Nanobody replacements on an Mrr-domain endonuclease

The binder covers a mixed surface of the target, where the faces of helices, the edge of a strand and several connecting loops meet to give a greasy centre with charged and polar surroundings. The target is the Mrr domain-containing protein of a type IV restriction endonuclease from Nostocales, and the chain shown may be only one domain of it. The binder is a nanobody (VHH). Every structure and every outcome below was computed from modelled interfaces; none was measured at the bench.

Target sequence: MMLVGQLRQYGFQAKTEVKFNGGYADIYTNWQGNTIIEIKKYLTRKTIYEAFGQLNLYSRGGDYKLVIAGFNPSDPNEQESSLRIASIVEQDGRVQVLFIDANSSY

Starting binder sequence: EVQLVESGGGLVQAGGSLRLSCAASGSTVSDNRVGWYRQAPGKQRVVVASIYSIGLIFYSNSVKGRFTISRDNAKNTVYLQMNSLKPEDTAVYYCWLKDPSGRQYWGQGTQVTVSS

This is the structural model for those sequences.
């Protein structure tokens, strides 16, 4: 299910490809406040680092929640690595990592 | 003060089923990321399943297809339906809540033991 559709189903506004510092954020939404979302196809160690850097650039000068979203890797070792890195970046209280699963409901 | 109280753990034979419950107070399950972690003896606590506040669900690959997480917003409760249990599922299972500011809360844990 497309993340924009899920946000709207829960009553939130969502805009796509919104310009911020240093580029275009994939989604801007009022979920949990002013929130910027960067989407990667799969959440790996490298794609999480990349998204974290992008979101930090986009959010400079503002007060935003930051979401890194992408598909859950199918390889157990890759999932373990991505979960470990996700927990590290989430130590930044603005940051949430959202693993999207093929069997997701709603 | 956020409190999480687990129940439903126990001893079960391999292939069996258990349903864990987590009653939350002091915060609402629908506004937060909620879920389950487990800790096997001698290992680190790891995520099993979670529900984001917008209803999206995550499963670790080790339980996908066998476990089902759900929430009942009216009862402020999170569930974990555990089917096709294996001995490697033996662990203490913890209910977990993370608020939008990143603060985490944990339950006391409930033991699940799967015998062969």
């Amino acid at each position: 299910m497309m993340l924009v559709g899920q946000l709207r189903q829960y009553g939130f506004q969502a805009k796509t490809e919104v310009k911020f510092n240093g580029g275009y954020a994939d989604i801007y939404t009022n979920w949990q406040g002013n929130t910027i979302i960067e989407i990667k196809k799969y959440l790996t160690r490298k794609t999480i680092y990349e998204a974290f850097g992008q979101l930090n650039l986009y959010s400079r000068g503002g007060d935003y929640k930051l979401v890194i979203a992408g598909f859950n890797p199918s390889d157990p070792n890759e999932q373990e690595s991505s979960l470990r890195i996700a927990s590290i970046v989430e130590q930044d209280g603005r940051v949430q990592v959202l693993f999207i699963d093929a069997n997701s409901s709603y | 003060e956020v409190q999480l109280v687990e129940s439903g753990g126990g001893l079960v034979q391999a292939g069996g089923s258990l349903r864990l419950s987590c009653a939350a107070s002091g915060s609402t399950v629908s506004d937060n990321r909620v879920g389950w972690y487990r800790q096997a003896p001698g290992k680190q606590r790891v995520v099993v399943a979670s529900i984001y506040s917008i209803g999206l669900i995550f499963y670790s690959n080790s339980v996908k297809g066998r476990f089902t997480i759900s929430r009942d917003n009216a009862k402020n409760t999170v569930y974990l339906q555990m089917n096709s249990l294996k001995p490697e599922d033996t662990a203490v299972y913890y209910c977990w809540l993370k608020d939008p500011s990143g603060r985490q809360y944990w339950g006391q844990g409930t033991q699940v033991t799967v015998s062969s």

Residues are numbered sequentially along each chain shown, not by an antibody scheme. On the target, the greasy part of the surface includes Leu3, Leu7, Tyr10, Phe12, Trp31, Leu83, Val97, Leu98, Phe99 and Ile100. Around it lie the acidic residues Glu90 and Asp101, the basic Lys65, and polar residues such as Gln6, Asn72 and Gln79. In the starting model, the second binding loop (CDR2) did most of the work. Binder Tyr52, Ile54, Leu56 and Phe58 packed against the target there, and Ser53 hydrogen-bonded to Trp31. Binder Arg33 in CDR1 and Lys98 in CDR3 both formed salt bridges with Glu90. From the framework, Val47 packed on Leu83, Asn61 bonded around Pro73, Ser74 and Gln79, and Lys64 paired with Asp101. Each step below was compared with the template, meaning the best design so far.

Step 1. The replacement was Leu56Ile, in CDR2. It was expected to strengthen the complex with the target, and it became the new template. Leu56 had packed on target Gln6 and Leu98, and Ile56 packed on the same two residues. Both side chains are hydrophobic and of the same size, differing only in where they branch. The listed contacts therefore do not explain the gain, though a better fit of the branched shape is a possible reason.

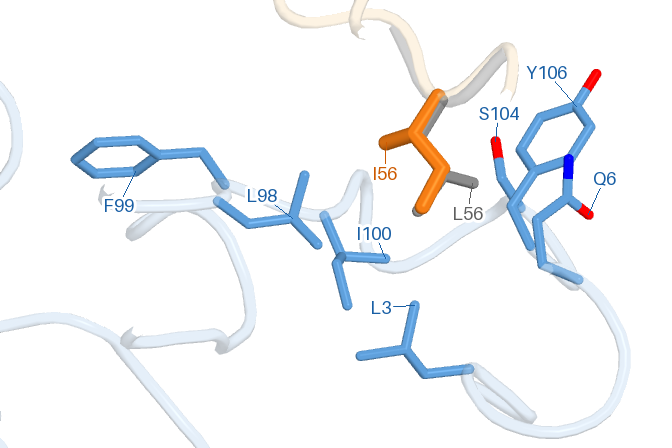
Leu56Ile in close-up, with the old side chain in gray, the new one in orange and target residues including Gln6, Leu98 and Ile100 in blue. Only one of the repeated predictions is pictured each time, with dashes for its possible hydrogen bonds; the text goes by what most predictions agree on, which may be fewer bonds.

Step 2. The replacements were Gly55Arg/Ser101Asp, one in CDR2 and one in CDR3. This binder was predicted to bind far more weakly than the template, which stayed as it was. Gly55 had made only slight contact with target Gln6 and Tyr10, and Ser101 had lightly touched Lys65 and Gly93. Neither new side chain settled into a reliable position in the model. Arginine is long and charged where glycine has no side chain at all, so crowding at position 55 may have contributed. Because the two replacements came together, the loss cannot be assigned to either.

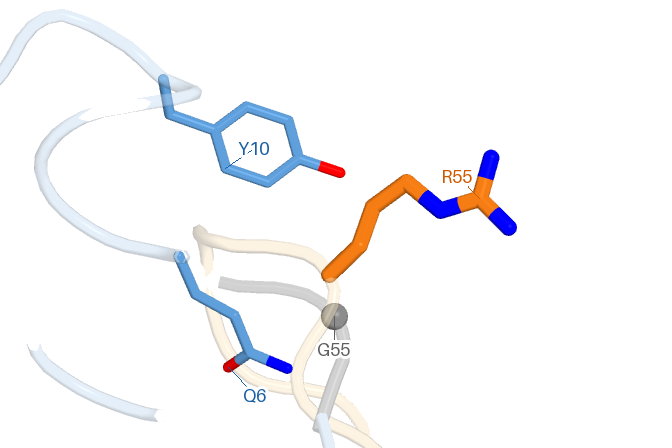
Gly55Arg in close-up, with target residues Gln6 and Tyr10.

Step 3. The replacements were Tyr52Ile/Phe58Ser, both in CDR2. Their predicted consequence for complex formation with the target was a large loss, and the template was kept. Tyr52 had packed on target Gln96, Val97 and Leu98, while its side chain hydrogen-bonded to the backbone of Val97 and Phe99. Phe58 had packed on Asn72, Gln79, Leu83 and Phe99. The model could not place either replacement with any certainty. Two aromatic rings were removed at once, which probably cost packing, but this step alone does not show which one mattered more.

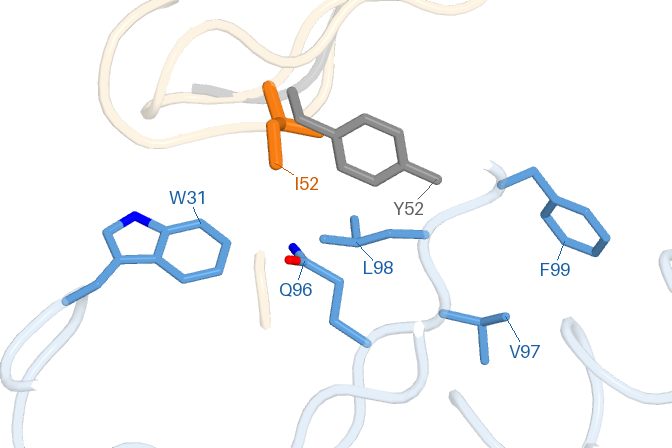
Tyr52Ile in close-up, with target residues including Gln96, Val97, Leu98 and Phe99.

Step 4. The replacement was Tyr52Ser, made alone. It was expected to weaken the complex with the target by a wide margin, so the template did not change. The tyrosine's packing on Gln96, Val97 and Leu98 and its side-chain bonds to the backbone of Val97 and Phe99 were the contacts at stake, and Ser52 had no dependable placement. Serine keeps a hydroxyl group but has no ring. The likely reason for the loss is that so small a side chain cannot cover the greasy strand as tyrosine does.

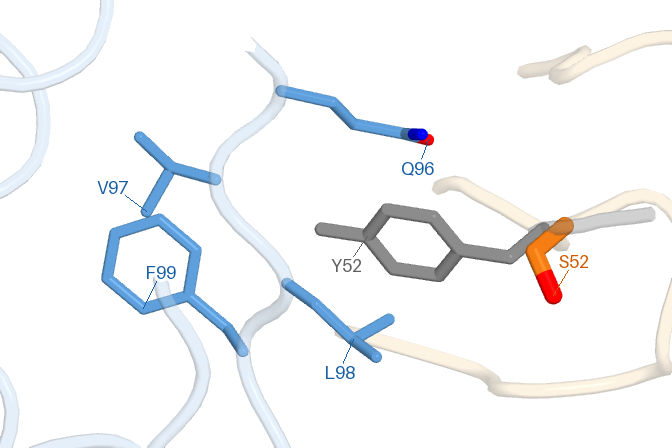
Tyr52Ser laid onto the pose of the earlier design, with target residues Gln96, Val97, Leu98 and Phe99.

Step 5. The replacement was Tyr59Arg, at the end of CDR2. This binder was predicted to bind more strongly than the template and took its place. The backbone of Tyr59 had hydrogen-bonded to target Asn72 and Gln79. With arginine, the backbone bond to Asn72 remained, the one to Gln79 was gone, and the new side chain formed a salt bridge with Asp101. Elsewhere, Ile56 gained packing on Ile100, while Arg33 lost its salt bridge with Glu90. The attraction between a positive side chain and the acidic Asp101 is a plausible source of the gain.

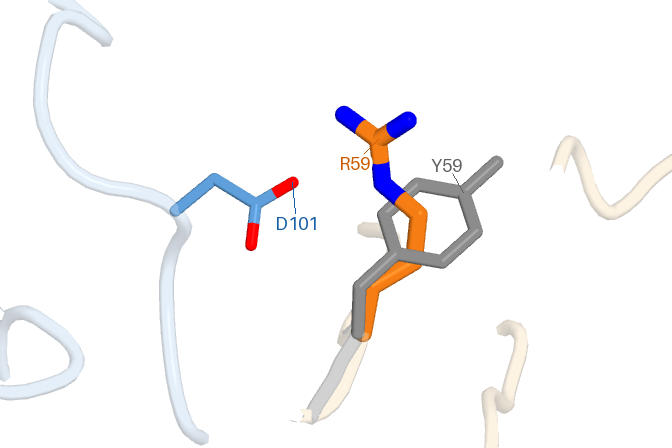
Tyr59Arg in close-up, with target residue Asp101.

Step 6. The replacement was Arg33Lys, in CDR1. Its predicted consequence for complex formation with the target was a large loss, and the template stood. In the template of that moment, Arg33 only grazed target Glu90 and Val97, its earlier salt bridge having gone in step 5. Lys33 was left without a trustworthy position. Lysine carries the same positive charge, so charge alone does not seem to be enough here. The light contacts do not account for so large an effect.

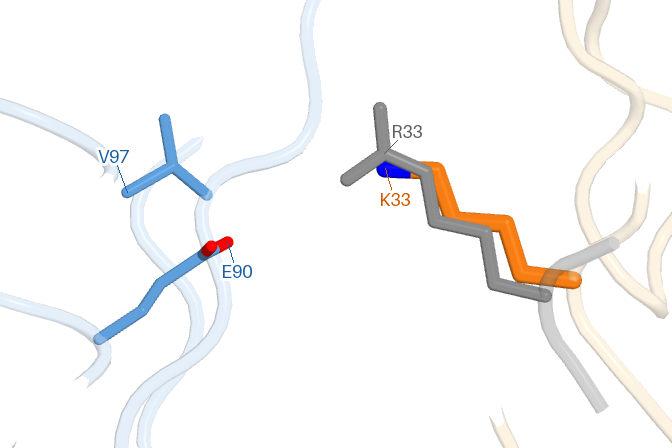
Arg33Lys in close-up, with target residues Glu90 and Val97.

Step 7. The replacement was Ile54Leu, in the middle of CDR2. It was expected to weaken the complex with the target severely, and the template was retained. Ile54 had packed on target Leu7, Tyr10, Phe12 and Trp31, and its backbone had hydrogen-bonded to Gln6. The position of Leu54 was uncertain in the model. Leucine is as hydrophobic and as large as isoleucine, so the likely difficulty was its shape in this greasy pocket, not a lack of grease.

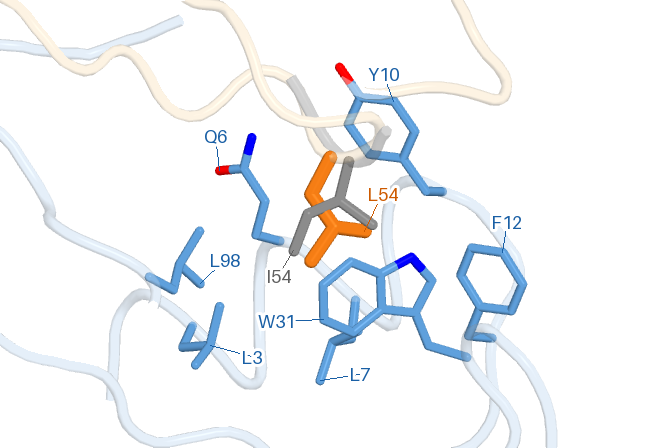
Ile54Leu in close-up, with target residues including Gln6, Leu7, Tyr10, Phe12 and Trp31.

Step 8. The replacement was Ile56Leu, which restored the starting residue at position 56 while Arg59 stayed in place. This binder was predicted to bind far more weakly than the template, which was unchanged. Leu56 packed on target Gln6, Leu98 and Ile100, exactly as Ile56 had. The only listed difference lay elsewhere, where binder Tyr52 no longer packed on Val97. The direction agrees with step 1, but one lost contact hardly explains the size of the drop.

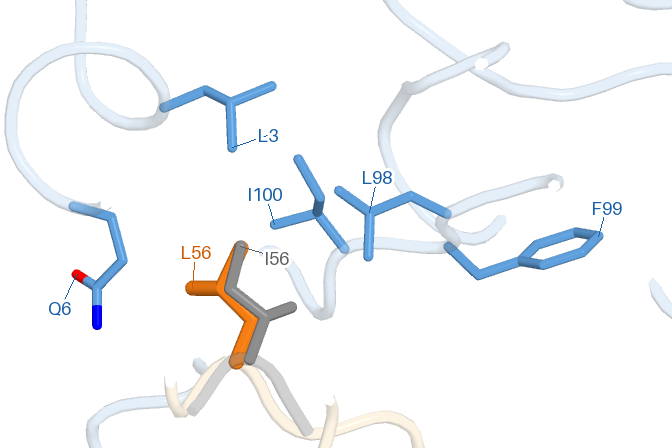
Ile56Leu in close-up, with target residues including Gln6, Leu98 and Ile100.

Step 9. The replacement was Tyr52Phe. Its predicted consequence for complex formation with the target was a large loss, and the template carried on. Tyr52 had packed on Val97 and Leu98, and its side chain had hydrogen-bonded to the backbone of Val97 and Phe99. Phenylalanine keeps the ring but lacks the hydroxyl, so its side chain cannot make those hydrogen bonds. That is the probable reason for the loss, although Phe52 itself was not placed reliably.

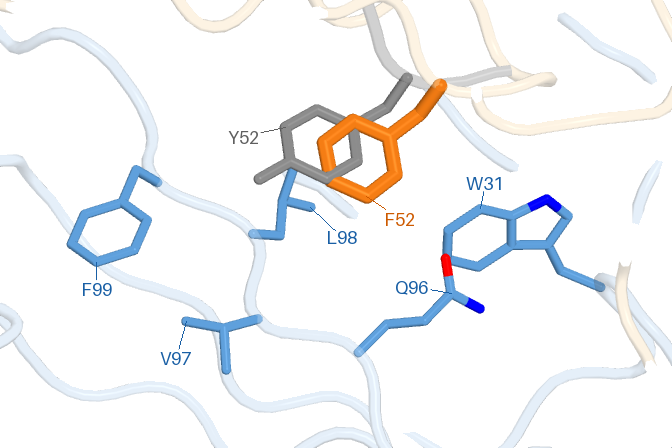
Tyr52Phe in close-up, with target residues including Val97, Leu98 and Phe99.

Step 10. The replacements were Ser53Asn/Gly55Lys, both in CDR2. Together they were expected to weaken the complex with the target greatly, and the template was not altered. Ser53 had hydrogen-bonded to target Trp31, and Gly55 had sat lightly against Gln6 and Tyr10. Neither Asn53 nor Lys55 found a clear position. Both new side chains are bulkier than the old ones, which may have disturbed a close-fitting part of the loop. The pair was not separated, so the share of each is unknown.

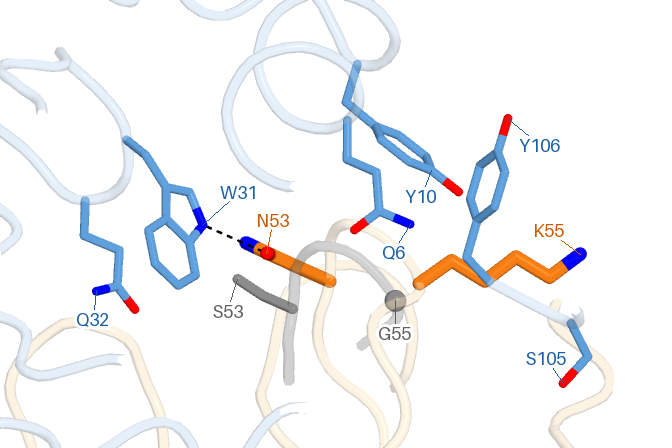
Ser53Asn and Gly55Lys in close-up, with target residues including Gln6, Tyr10 and Trp31.

Step 11. The replacement was Lys98Arg, in CDR3. This binder was predicted to bind more strongly than the template, and it was carried forward. Lys98 had formed a salt bridge with target Glu90. Arg98 instead packed on Glu90, and its side chain hydrogen-bonded to the backbone of Glu90 and Val95. Arg33 regained its salt bridge with Glu90, while Ile56 lost its packing on Ile100 and Arg59 its salt bridge with Asp101. Arginine can form more hydrogen bonds than lysine while keeping the positive charge, which probably helped beside this acidic residue.

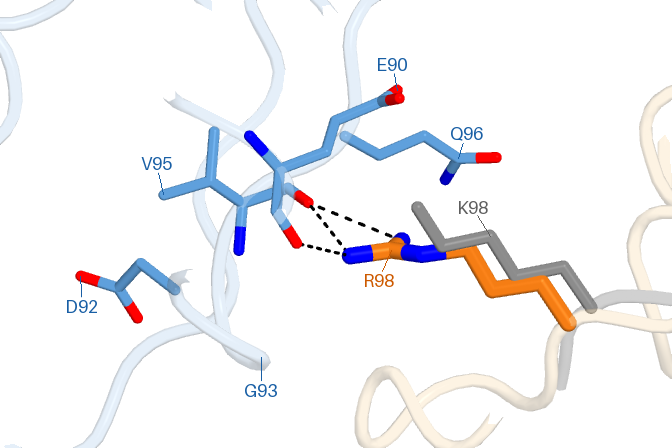
Lys98Arg in close-up, with target residues including Glu90 and Val95.

Step 12. The replacements were Ile54Val/Arg59Gln, both in CDR2. Their predicted consequence for complex formation with the target was a plain loss, and the template remained. Val54 kept the packing on Tyr10, Phe12 and Trp31 but lost Leu7, and its backbone bonded to Tyr10 as well as Gln6. Position 59 made only light contact with Asn72 and Gln79 before and after. Ile56 gained packing on Tyr106. Valine is smaller than isoleucine, which fits the missing contact with Leu7, but the removal of the charge at position 59 may also have counted.

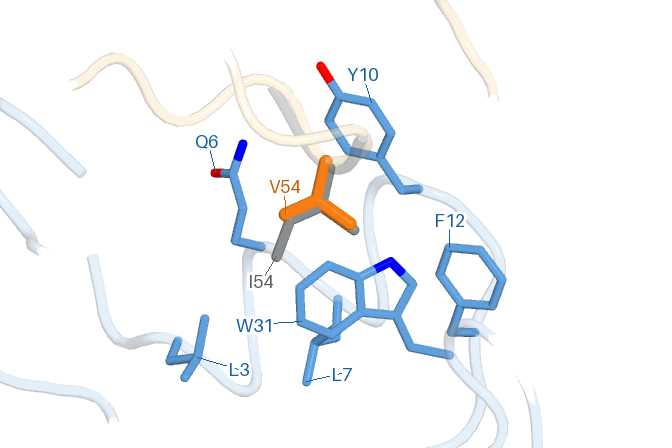
Ile54Val in close-up, with target residues including Gln6, Leu7, Tyr10, Phe12 and Trp31.

Step 13. The replacement was Ile56Tyr. It was expected to leave the complex with the target about unchanged, so the template was not replaced. Ile56 had packed on target Gln6 and Leu98. Tyr56 kept both and added Leu3 and Ile100, as its larger aromatic side chain could reach more of the greasy surface. The wider packing brought no clear predicted benefit, and the contacts do not show what offset it.

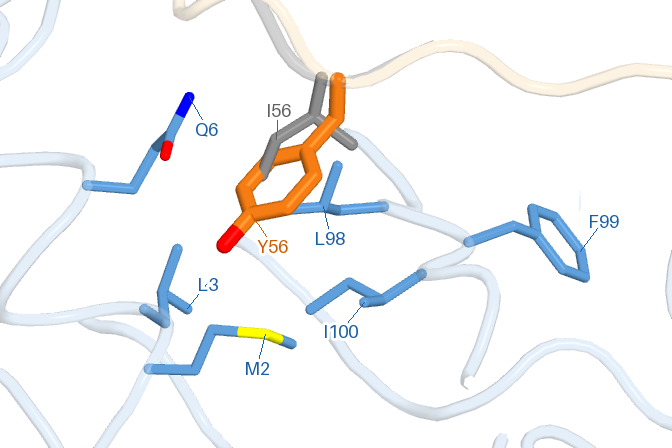
Ile56Tyr in close-up, with target residues including Leu3, Gln6, Leu98 and Ile100.

Step 14. The replacements were Ser101Ala/Gly102Asn, both in CDR3. This binder was predicted to bind more weakly than the template, which was kept. Ala101 touched Lys65 and Gly93 as lightly as Ser101 had. Gly102 had only brushed Gly93, whereas Asn102 packed on it and its side chain hydrogen-bonded to the backbone of Glu90, Asp92 and Val95. Arg98 lost its own bonds to the backbone of Glu90 and Val95 and formed a salt bridge with Glu90 instead, while Arg33 lost its salt bridge there. Ile56 gained packing on Ile100, and the backbone of Pro100 a bond to Lys65. Asn102 may have competed with Arg98 for the same stretch of target, though the two replacements were not tested apart.

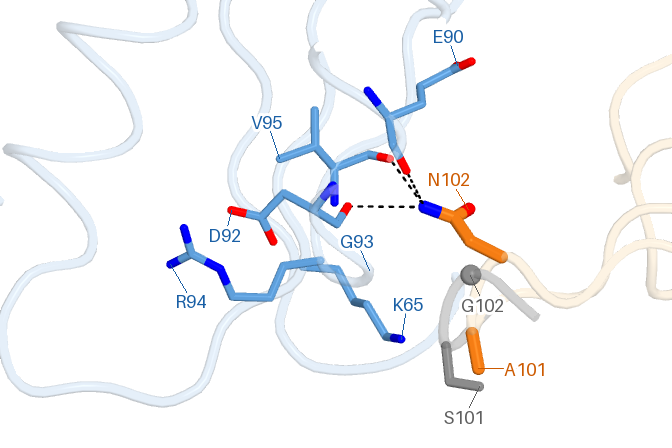
Ser101Ala and Gly102Asn in close-up, with target residues including Lys65, Glu90, Gly93 and Val95.

Step 15. The replacement was Arg33Asn. Its predicted consequence for complex formation with the target was a large loss, and the template held. Arg33 had formed a salt bridge with target Glu90, and Asn33 could not be placed with confidence. Asparagine is shorter and uncharged, so it cannot form that salt bridge. This probably contributed, but lysine fared as badly in step 6 with its charge intact, so the position seems to need more than a positive charge.

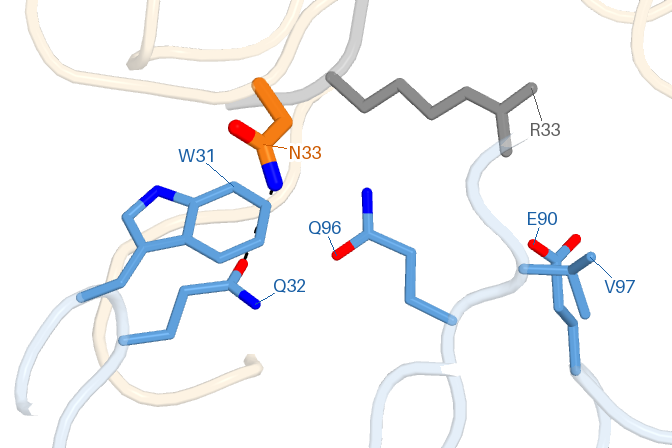
Arg33Asn in close-up, with target residues including Glu90 and Val97.

Step 16. The replacement was Asp31Thr, in CDR1. It was expected to leave the complex with the target about unchanged, and the template stayed. Neither Asp31 nor Thr31 made a lasting contact with the target, which agrees with the small effect.

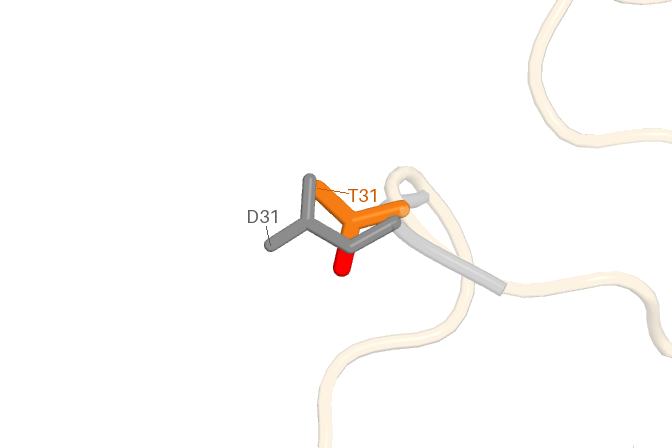
Asp31Thr in close-up, with no target residue near enough to be drawn.

Step 17. The replacements were Asp31Thr/Ile56Tyr, the pair that had been made singly in steps 16 and 13. Together they were predicted to bind more strongly than the template, and this binder became the new one. Thr31 again made no steady contact. Tyr56 again packed on target Leu3, Gln6, Leu98 and Ile100, where Ile56 had reached only Gln6 and Leu98. Since neither replacement showed a clear benefit alone, the gain belongs to the pair, and the contacts do not reveal why the two did better together.

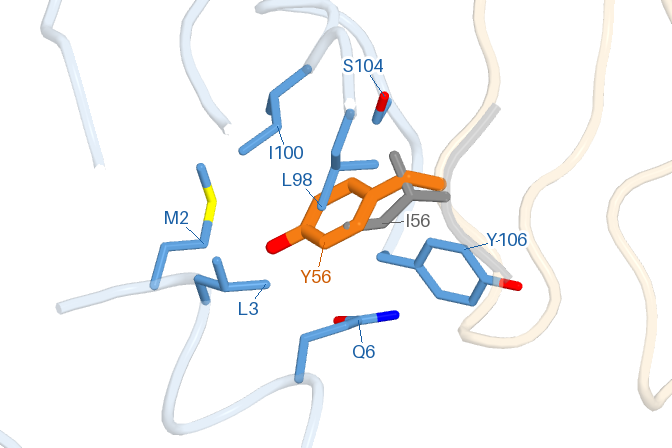
Ile56Tyr in close-up, with target residues including Leu3, Gln6, Leu98 and Ile100.

Step 18. The replacement was Phe58Lys, in CDR2. Its predicted consequence for complex formation with the target was a large loss, and the template was left alone. Phe58 had packed on target Asn72, Gln79, Leu83 and Phe99, and Lys58 took up no well-defined position. A charged, flexible side chain is a poor substitute for an aromatic ring against Leu83 and Phe99, which is the likely reason.

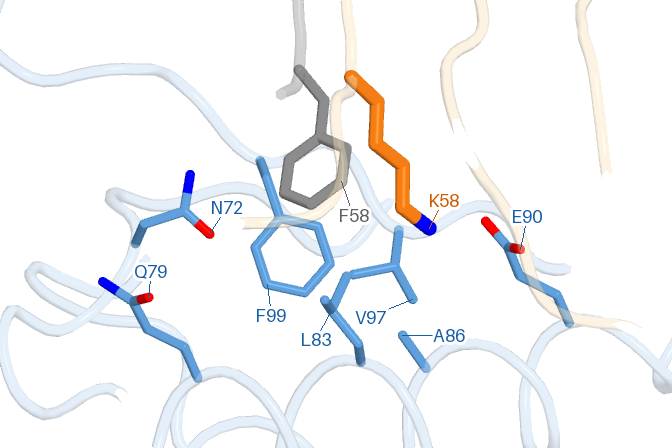
Phe58Lys in close-up, with target residues including Asn72, Gln79, Leu83 and Phe99.

The best design overall was the template set in step 17. It differs from the start by Asp31Thr/Leu56Tyr/Tyr59Arg/Lys98Arg and was predicted to bind far more strongly than the start.

Final binder sequence: EVQLVESGGGLVQAGGSLRLSCAASGSTVSTNRVGWYRQAPGKQRVVVASIYSIGYIFRSNSVKGRFTISRDNAKNTVYLQMNSLKPEDTAVYYCWLRDPSGRQYWGQGTQVTVSS

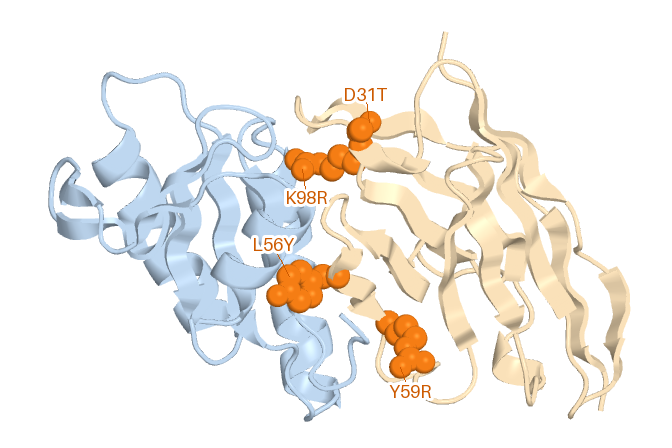
The whole final complex, with the target in pale blue, the binder in pale orange and the side chains that differ from the start as orange spheres.

The predictions favor a binder whose CDR2 lays a closely fitted, largely greasy surface on this target. Position 52 calls for tyrosine. Isoleucine (tested with a second replacement), serine and phenylalanine all did far worse, which suggests that both the ring and the hydroxyl matter against Val97, Leu98 and Phe99. Position 58 favors phenylalanine over Leu83 and Phe99; lysine did far worse alone, as did serine in a pair. Position 54 favors isoleucine among Leu7, Tyr10, Phe12 and Trp31. Leucine was much worse, and valine was worse in a pair, so a hydrophobic side chain of the wrong shape may not be enough.

Position 56 is more permissive, but not freely so. Isoleucine outdid leucine in two backgrounds, and tyrosine matched isoleucine alone and surpassed it only alongside Asp31Thr. Around Glu90, the predictions favor arginine at positions 33 and 98. Lysine was much worse at 33 and less good at 98. Arginine at position 59 also helped when it came in, but its salt bridge with Asp101 did not persist in later models, so the reason for its value is less certain.

The predictions advise against long charged side chains at Gly55 and against crowding CDR3 at positions 101 and 102, although every test there combined two replacements. Ser53, which bonds to Trp31, is best kept for the same cautious reason. Val47, Asn61 and Lys64 held their places in the final model but were never varied, so their importance remains untested. A new contact is not a gain in itself: Asn102 added several, and its design was still predicted to be worse.